# What Does This Target Want from a Nanobody?

The target is plasmid stabilization protein, possibly a single domain of it.

Target sequence: MMAKTLIYQIKAEQDVEQAIDYYREKSKVLGNKFYHELMKSYGNISDHPAIGSNRFAYELNIPNLKTWALTDFPYIIFYIEKAEYIHIYRVLHSSRQIPSWMFES

Starting nanobody sequence: EVKLVESGGGLVQPGGSLRLSCAASGSTSGLNRMGWYRQTPGKQRDLVADISTGGSTFYGDSVKGRFTISRDNTKNTVYLQMNSLKPEDTAVYYCYGMVRFIAMYWGQGTQVTVSS

The two are predicted to dock like this:
Amino acid sequence: MMAKTLIYQIKAEQDVEQAIDYYREKSKVLGNKFYHELMKSYGNISDHPAIGSNRFAYELNIPNLKTWALTDFPYIIFYIEKAEYIHIYRVLHSSRQIPSWMFES
Amino acid sequence: EVKLVESGGGLVQPGGSLRLSCAASGSTSGLNRMGWYRQTPGKQRDLVADISTGGSTFYGDSVKGRFTISRDNTKNTVYLQMNSLKPEDTAVYYCYGMVRFIAMYWGQGTQVTVSS
């Protein structure tokens, strides 16, 4: 089984850049650790997209929405598997309220 | 679309060396990071090393000091020099390329086996 390409929505790109910058500002070590955990999560999602949690799909009434939580950081990756790609919609801090409008274009 | 082709894998004895190459083709404009993951059977993919167009590098803790990543921006090719190889380095090594967190592409993988 080939790993699928990840395609990031514009807001997801912005979410990631902001999170990386936040941790790098705190320290180089913490920024590197966050980067590693994020990239490991992307690798796992690419290889095994179906394993993610469907918790938010039900709460937000967004069919096929999956989430992947980072292990050591309070961030959640929101994605949907498509036929040929995996679309990364948002990468959000877990303490945020997450209303459905955050996934509207 | 970006296509990635790895080469340089194989069988090597402990303490030996290998050099992996990965060439990117297609829509490579904005391909700002390239690098390598590895995966052993039954385990998750782990980031080995990557490098930006500007030369900024990251190395996983288990390979620091033994592996060196480099990049030829004119050829869109990344290289991984692997020295002092250990049996635990045995894995399928996957090249990846990323366009500024817009898209992340994968190669097909190349097997590296470190065994007596």

Every structure and every outcome here is computed by a structure prediction model; no assay has measured binding.

## Design 1: positions 102 and 104

Two CDR3 residues of the binder change together: I to Y at position 102 and M to L at position 104. Does the pair help?

Prediction: this design is less likely to bind, by the model, so the starting design remains the incumbent. There, I102 and M104 form backbone hydrogen bonds with the target's Y8 and L6, and M104 also lies against L6 and Y42. With both mutations, the model no longer places either residue reliably. The pair cannot be split into separate effects.

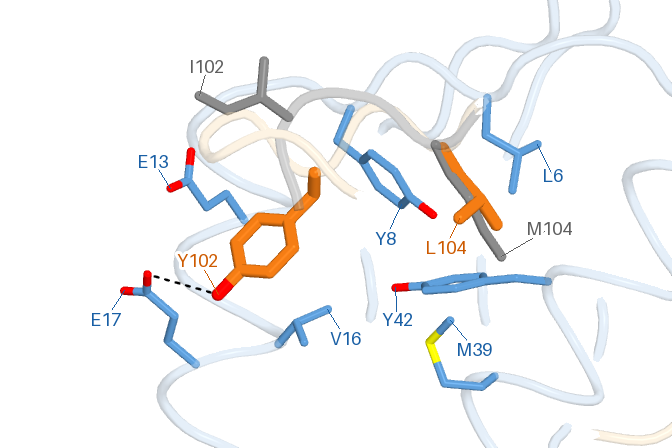
I to Y at position 102 and M to L at position 104, near target residues L6, Y8 and Y42; old side chains are gray, new ones orange and target residues blue. In every panel, a dashed line is a polar contact in that particular model; a bond that most other predictions lack is treated as absent in the text.

## Design 2: position 101

F101, also in CDR3, touches the target's E13, V16, I20 and Y42. What does F to D at position 101 do?

Prediction: the model rates this design more likely to bind, and it becomes the incumbent. The contacts do not explain why. D101 touches only E13, which is also negatively charged, and L47 and Q108 lose their contacts with H36 and M2. At least the large aromatic ring seems not to be needed here.

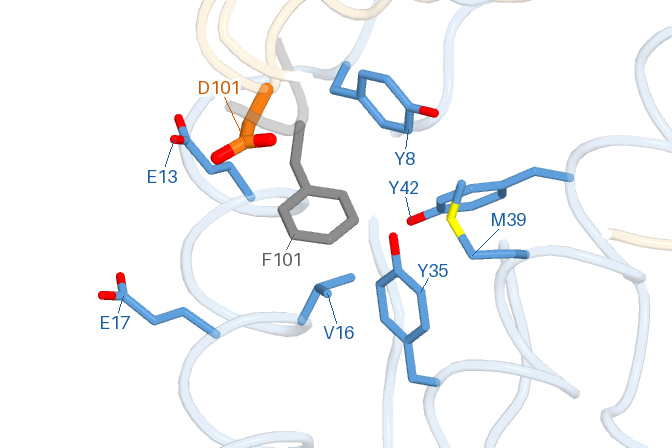
F to D at position 101, with target residues E13, V16 and Y42.

## Design 3: positions 33 and 101

The incumbent now carries D101. What if R to W at position 33, in CDR1, is combined with D to N at position 101?

Prediction: much less likely to bind, by the model; the incumbent stays. R33 makes only slight contact with the target's Y35, while D101 sits beside E13. Neither replacement is placed reliably. W33 gives up a positive charge and adds bulk, which may hurt, but the blame cannot be divided between the two.

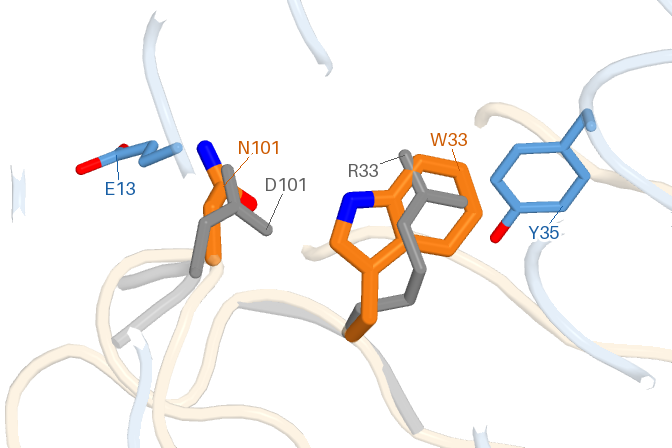
R to W at position 33 and D to N at position 101, laid onto the earlier design's pose, with target residues E13 and Y35.

## Design 4: position 58

F58, in CDR2, rests against the target's N32, Y35 and H36. Is Y, another aromatic, a fair substitute at position 58?

Prediction: this design is less likely to bind, by the model, and the incumbent is kept. Y58 still meets Y35 and H36 but loses N32, although Q108 regains M2. The added polar hydroxyl is probably unwelcome at this spot.

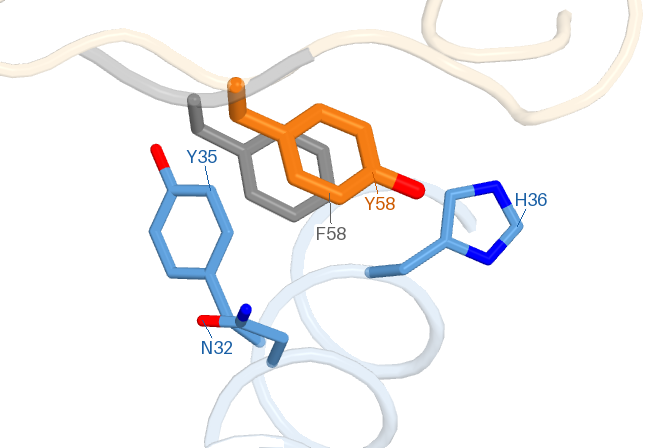
F to Y at position 58, with target residues N32, Y35 and H36.

## Design 5: position 58

Can a long, charged side chain work in the same place, with F to R at position 58?

Prediction: by the model, binding becomes much less likely, and the incumbent does not change. The contacts F58 makes with N32, Y35 and H36 have no dependable replacement, because the model is unsure where R58 goes. A likely reason is that a charge replaces a nonpolar ring.

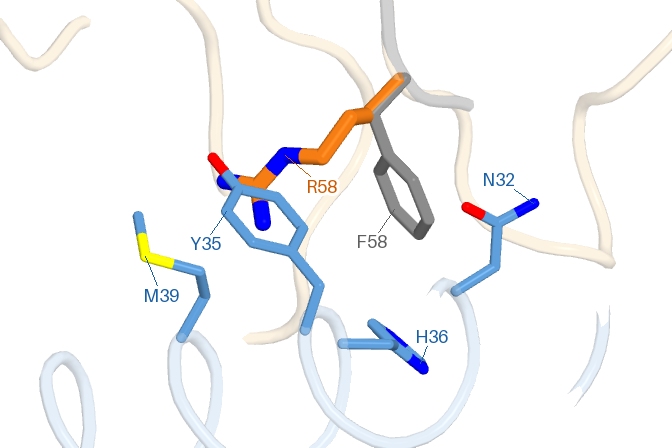
F to R at position 58, laid onto the earlier design's pose, with target residues N32, Y35 and H36.

## Design 6: position 101

The incumbent's D101 lies near the target's E13. What happens when the charge is reversed, D to R at position 101?

Prediction: more likely to bind, by the model, and R101 is carried forward in a new incumbent. Its contacts with Y8, I10 and E13 are only slight, so they explain little by themselves. The likelier reason is charge: a positive side chain suits E13 better than a negative one.

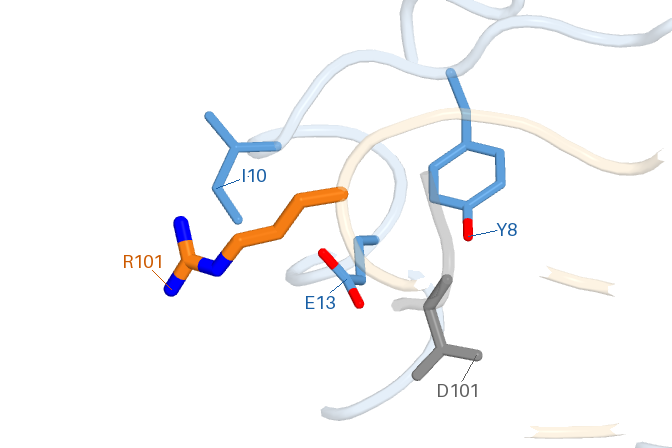
D to R at position 101, with the old binder laid onto the new pose and target residues Y8, I10 and E13.

## Design 7: positions 96 and 101

Two CDR3 mutations arrive together: Y to F at position 96 and R to V at position 101. Can the binder do without the hydroxyl and the charge?

Prediction: the model finds this design much less likely to bind, so the incumbent holds. F96 still rests against the target's M39, as Y96 does. V101 touches I10 and E13, and its backbone hydrogen-bonds to E13. L47 and Q108 gain contacts with H36 and M2, but D46 loses its hydrogen bond to H36. The missing positive charge at 101 may matter, though the pair leaves this unproven.

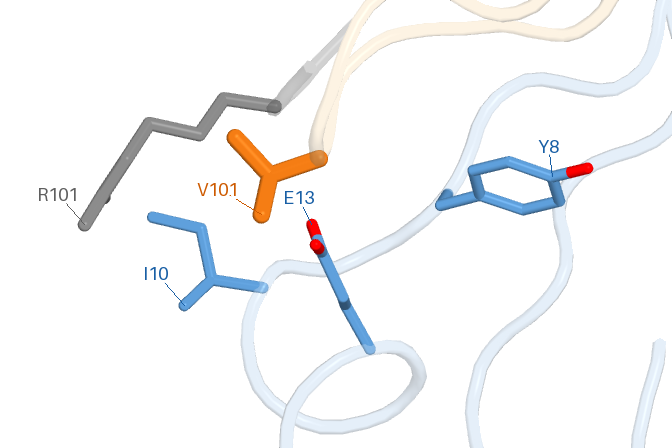
R to V at position 101, with target residues Y8, I10 and E13.

## Design 8: position 103

A103, a small CDR3 residue, lies against the target's I7. Does A to N at position 103 improve on it?

Prediction: much less likely to bind, by the model; the incumbent is unchanged. N103 has no reliable placement, so the contact with I7 cannot be counted on. N is both larger and more polar than A, and either property could be the problem beside a nonpolar residue.

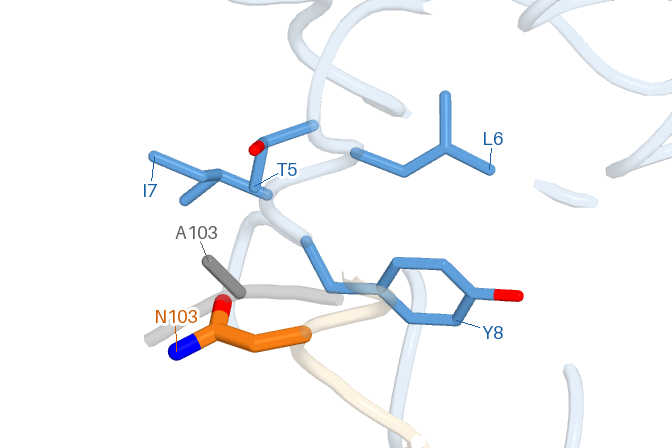
A to N at position 103, with target residues T5, L6, I7 and Y8.

## Design 9: position 103

If polarity were the only difficulty, a nonpolar residue might do. What about A to F at position 103?

Prediction: again, binding is much less likely by the model, and A103 stays in the incumbent. F103 touches T5 as well as I7, yet M98 loses Y8 and W106 loses its hydrogen bond to the backbone of K4. The larger side chain probably disturbs its neighbors.

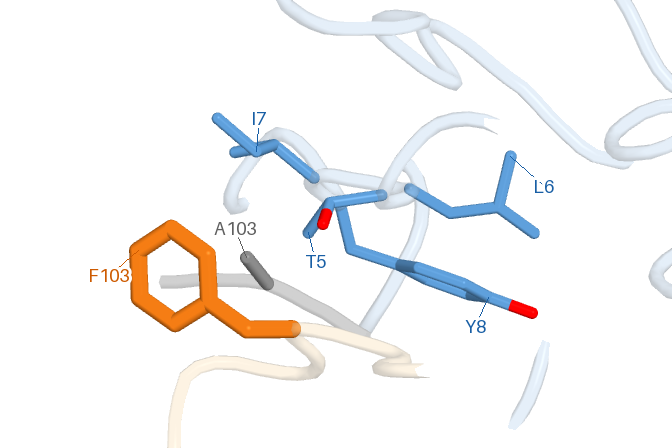
A to F at position 103, with target residues T5, L6, I7 and Y8.

## Design 10: position 58

Is nonpolar character enough at position 58 without an aromatic ring? The mutation is F to L.

Prediction: this design is much less likely to bind, by the model, and does not displace the incumbent. L58 keeps N32 and Y35 but loses H36. Elsewhere, Y37 gains G43, L47 gains H36 and M104 gains M39, while Q39 and D46 lose hydrogen bonds to D47 and H36. The missing ring is a plausible cause.

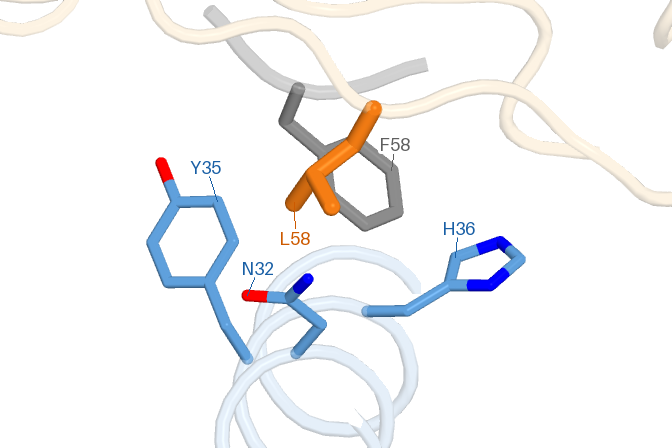
F to L at position 58, with target residues N32, Y35 and H36.

## Design 11: positions 50 and 101

D50, in CDR2, hydrogen-bonds to the target's Y35 and rests against it. What if D to N at position 50 is paired with R to K at position 101?

Prediction: less likely to bind, by the model, and the incumbent survives. N50 keeps the hydrogen bond but not the packing, and R33 loses its own hydrogen bond to Y35. K101 keeps the positive charge, touches E13 and hydrogen-bonds to it through its backbone. Losing the negative charge at 50 may contribute, but the two mutations are not tested apart.

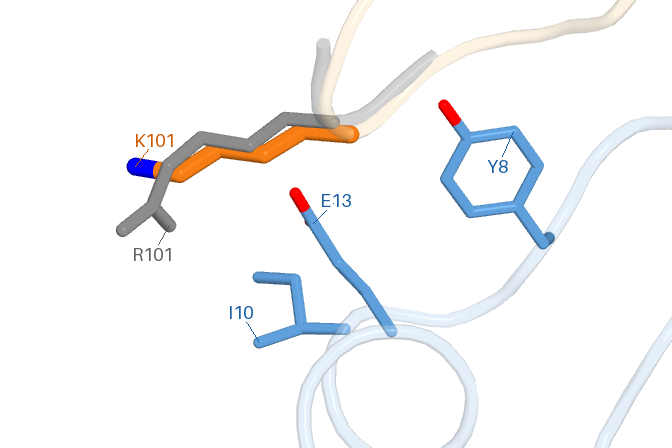
R to K at position 101, with target residues Y8, I10 and E13.

## Design 12: positions 98 and 99

In CDR3, M98 touches the target's Y8 and M39, while V99 has no steady contact. Do M to L at position 98 and V to P at position 99 help?

Prediction: the model makes binding much less likely, and the incumbent remains. Neither new residue is placed dependably. The contacts do not show which mutation does the harm.

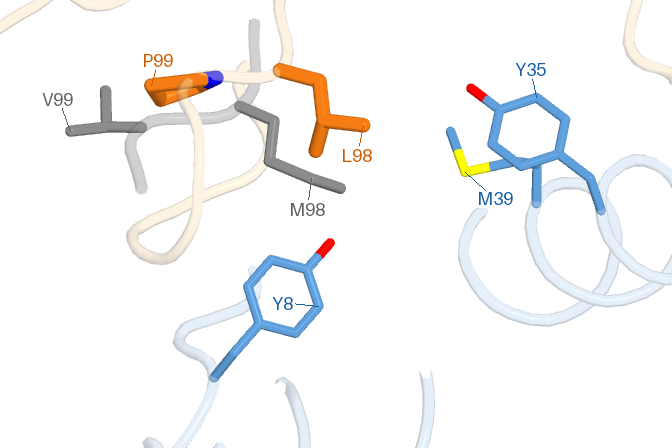
M to L at position 98 and V to P at position 99, with target residues Y8, Y35 and M39.

## Design 13: positions 58 and 96

What if F to P at position 58 joins Y to R at position 96?

Prediction: much less likely to bind, by the model; the incumbent stands. F58's contacts with N32, Y35 and H36, and Y96's with M39, give way to uncertain placements. Both mutations remove an aromatic ring, a likely cost, but their shares cannot be told apart.

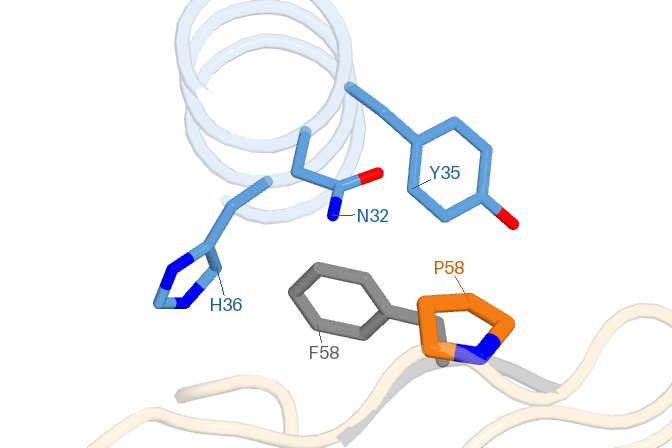
F to P at position 58, laid onto the earlier design's pose, with target residues N32, Y35 and H36.

## Design 14: position 58

Would a smaller nonpolar residue fit, with F to V at position 58?

Prediction: by the model this design is much less likely to bind, leaving the incumbent in place. V58 reaches only Y35, losing N32 and H36, though M104 gains M39. V is probably too small to replace the ring.

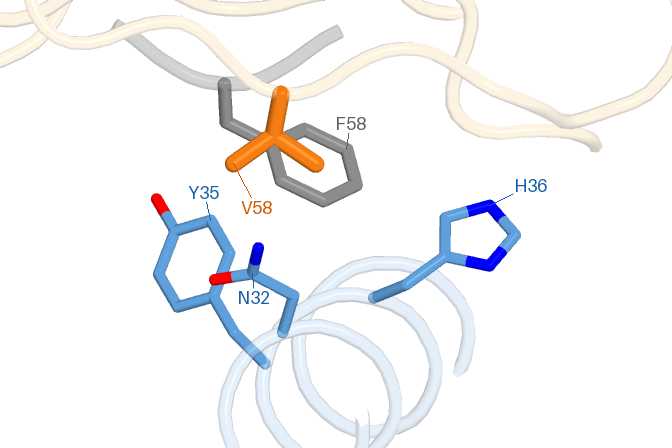
F to V at position 58, with target residues N32, Y35 and H36.

## Design 15: positions 102 and 103

I to D at position 102 comes with A to I at position 103. Can these neighbors change together?

Prediction: much less likely to bind, by the model, with no change of incumbent. I102's backbone hydrogen bond with Y8 and A103's contact with I7 are no longer reliably modelled. A charge at 102 and extra bulk at 103 are both suspects.

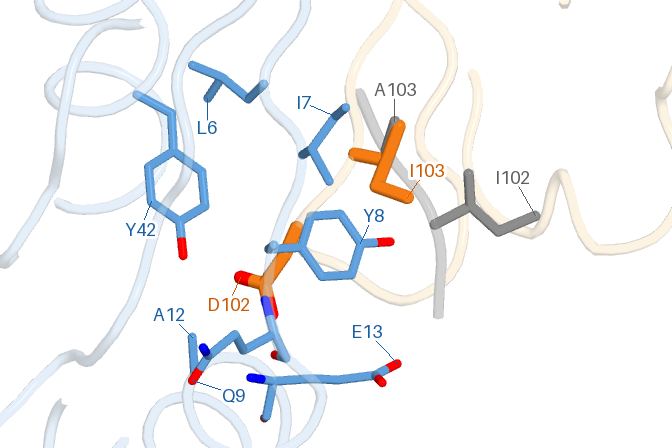
I to D at position 102 and A to I at position 103, laid onto the earlier design's pose, with target residues L6, I7 and Y8.

## Design 16: position 58

R58 brings a positive charge. Does a negative one fare differently, with F to E at position 58?

Prediction: binding is much less likely, by the model, and F58 is retained in the incumbent. E58 has no settled position against N32, Y35 and H36. As with R, a charged group probably makes a poor stand-in for a nonpolar ring.

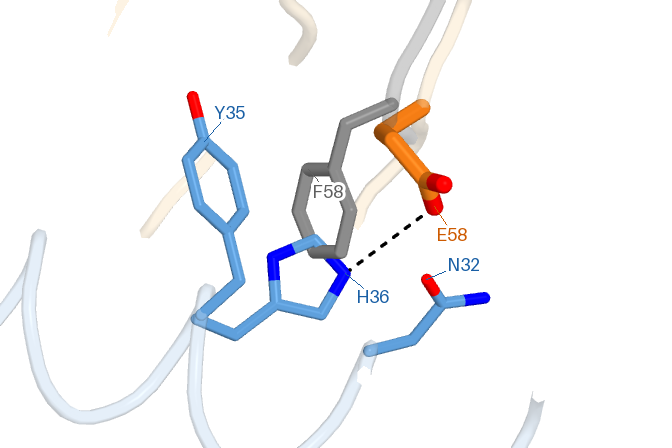
F to E at position 58, with target residues N32, Y35 and H36.

## Design 17: positions 33 and 102

What do R to K at position 33 and I to F at position 102 do together?

Prediction: the model rates this design more likely to bind, and it becomes the incumbent with both mutations. K33 keeps the positive charge and the hydrogen bond to Y35; F102 keeps the backbone hydrogen bond with Y8. Since these contacts are unchanged, they do not explain the gain, and neither mutation can claim it.

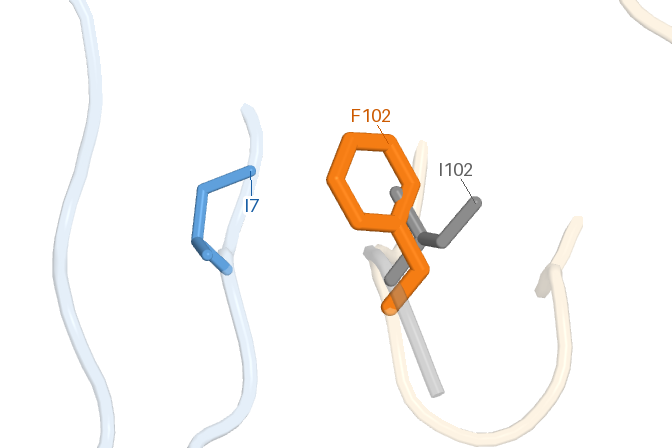
I to F at position 102, with target residue I7.

## The best design

The last incumbent is the best overall, and the model rates it much more likely to bind than the start. It carries K33, R101 and F102.

Final sequence: EVKLVESGGGLVQPGGSLRLSCAASGSTSGLNKMGWYRQTPGKQRDLVADISTGGSTFYGDSVKGRFTISRDNTKNTVYLQMNSLKPEDTAVYYCYGMVRRFAMYWGQGTQVTVSS

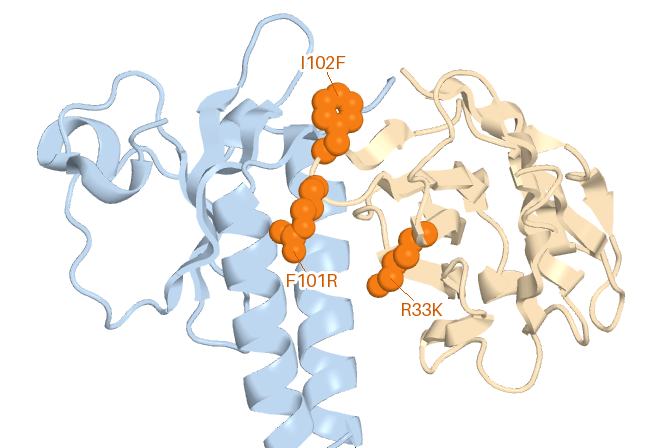
The whole final complex, with the target pale blue, the binder pale orange and the side chains that differ from the start as orange spheres.

## What this target wants from a binder

The predictions favor F at position 58, set against the target's Y35 and H36. Y is the mildest loss there; L, V, R and E alone, and P in a pair, all fare much worse. Keep A at 103, beside I7: N and F each fail alone, and I fails in a pair, so avoid added bulk.

At 101, favor a positive charge facing the acidic E13 and E17. R beats D, which beats F; V, N and K appear only in losing pairs. In the final model, R100 also forms salt bridges with E13 and E17.

Other lessons are more tentative, because the mutations came in pairs. At 33, K works and W does not, which hints at keeping a positive charge near Y35. At 102, F appears in a gain, Y and D in losses. Keeping D50, Y96, M98 and M104 is the cautious choice, since every pair that alters one of them is predicted to do worse.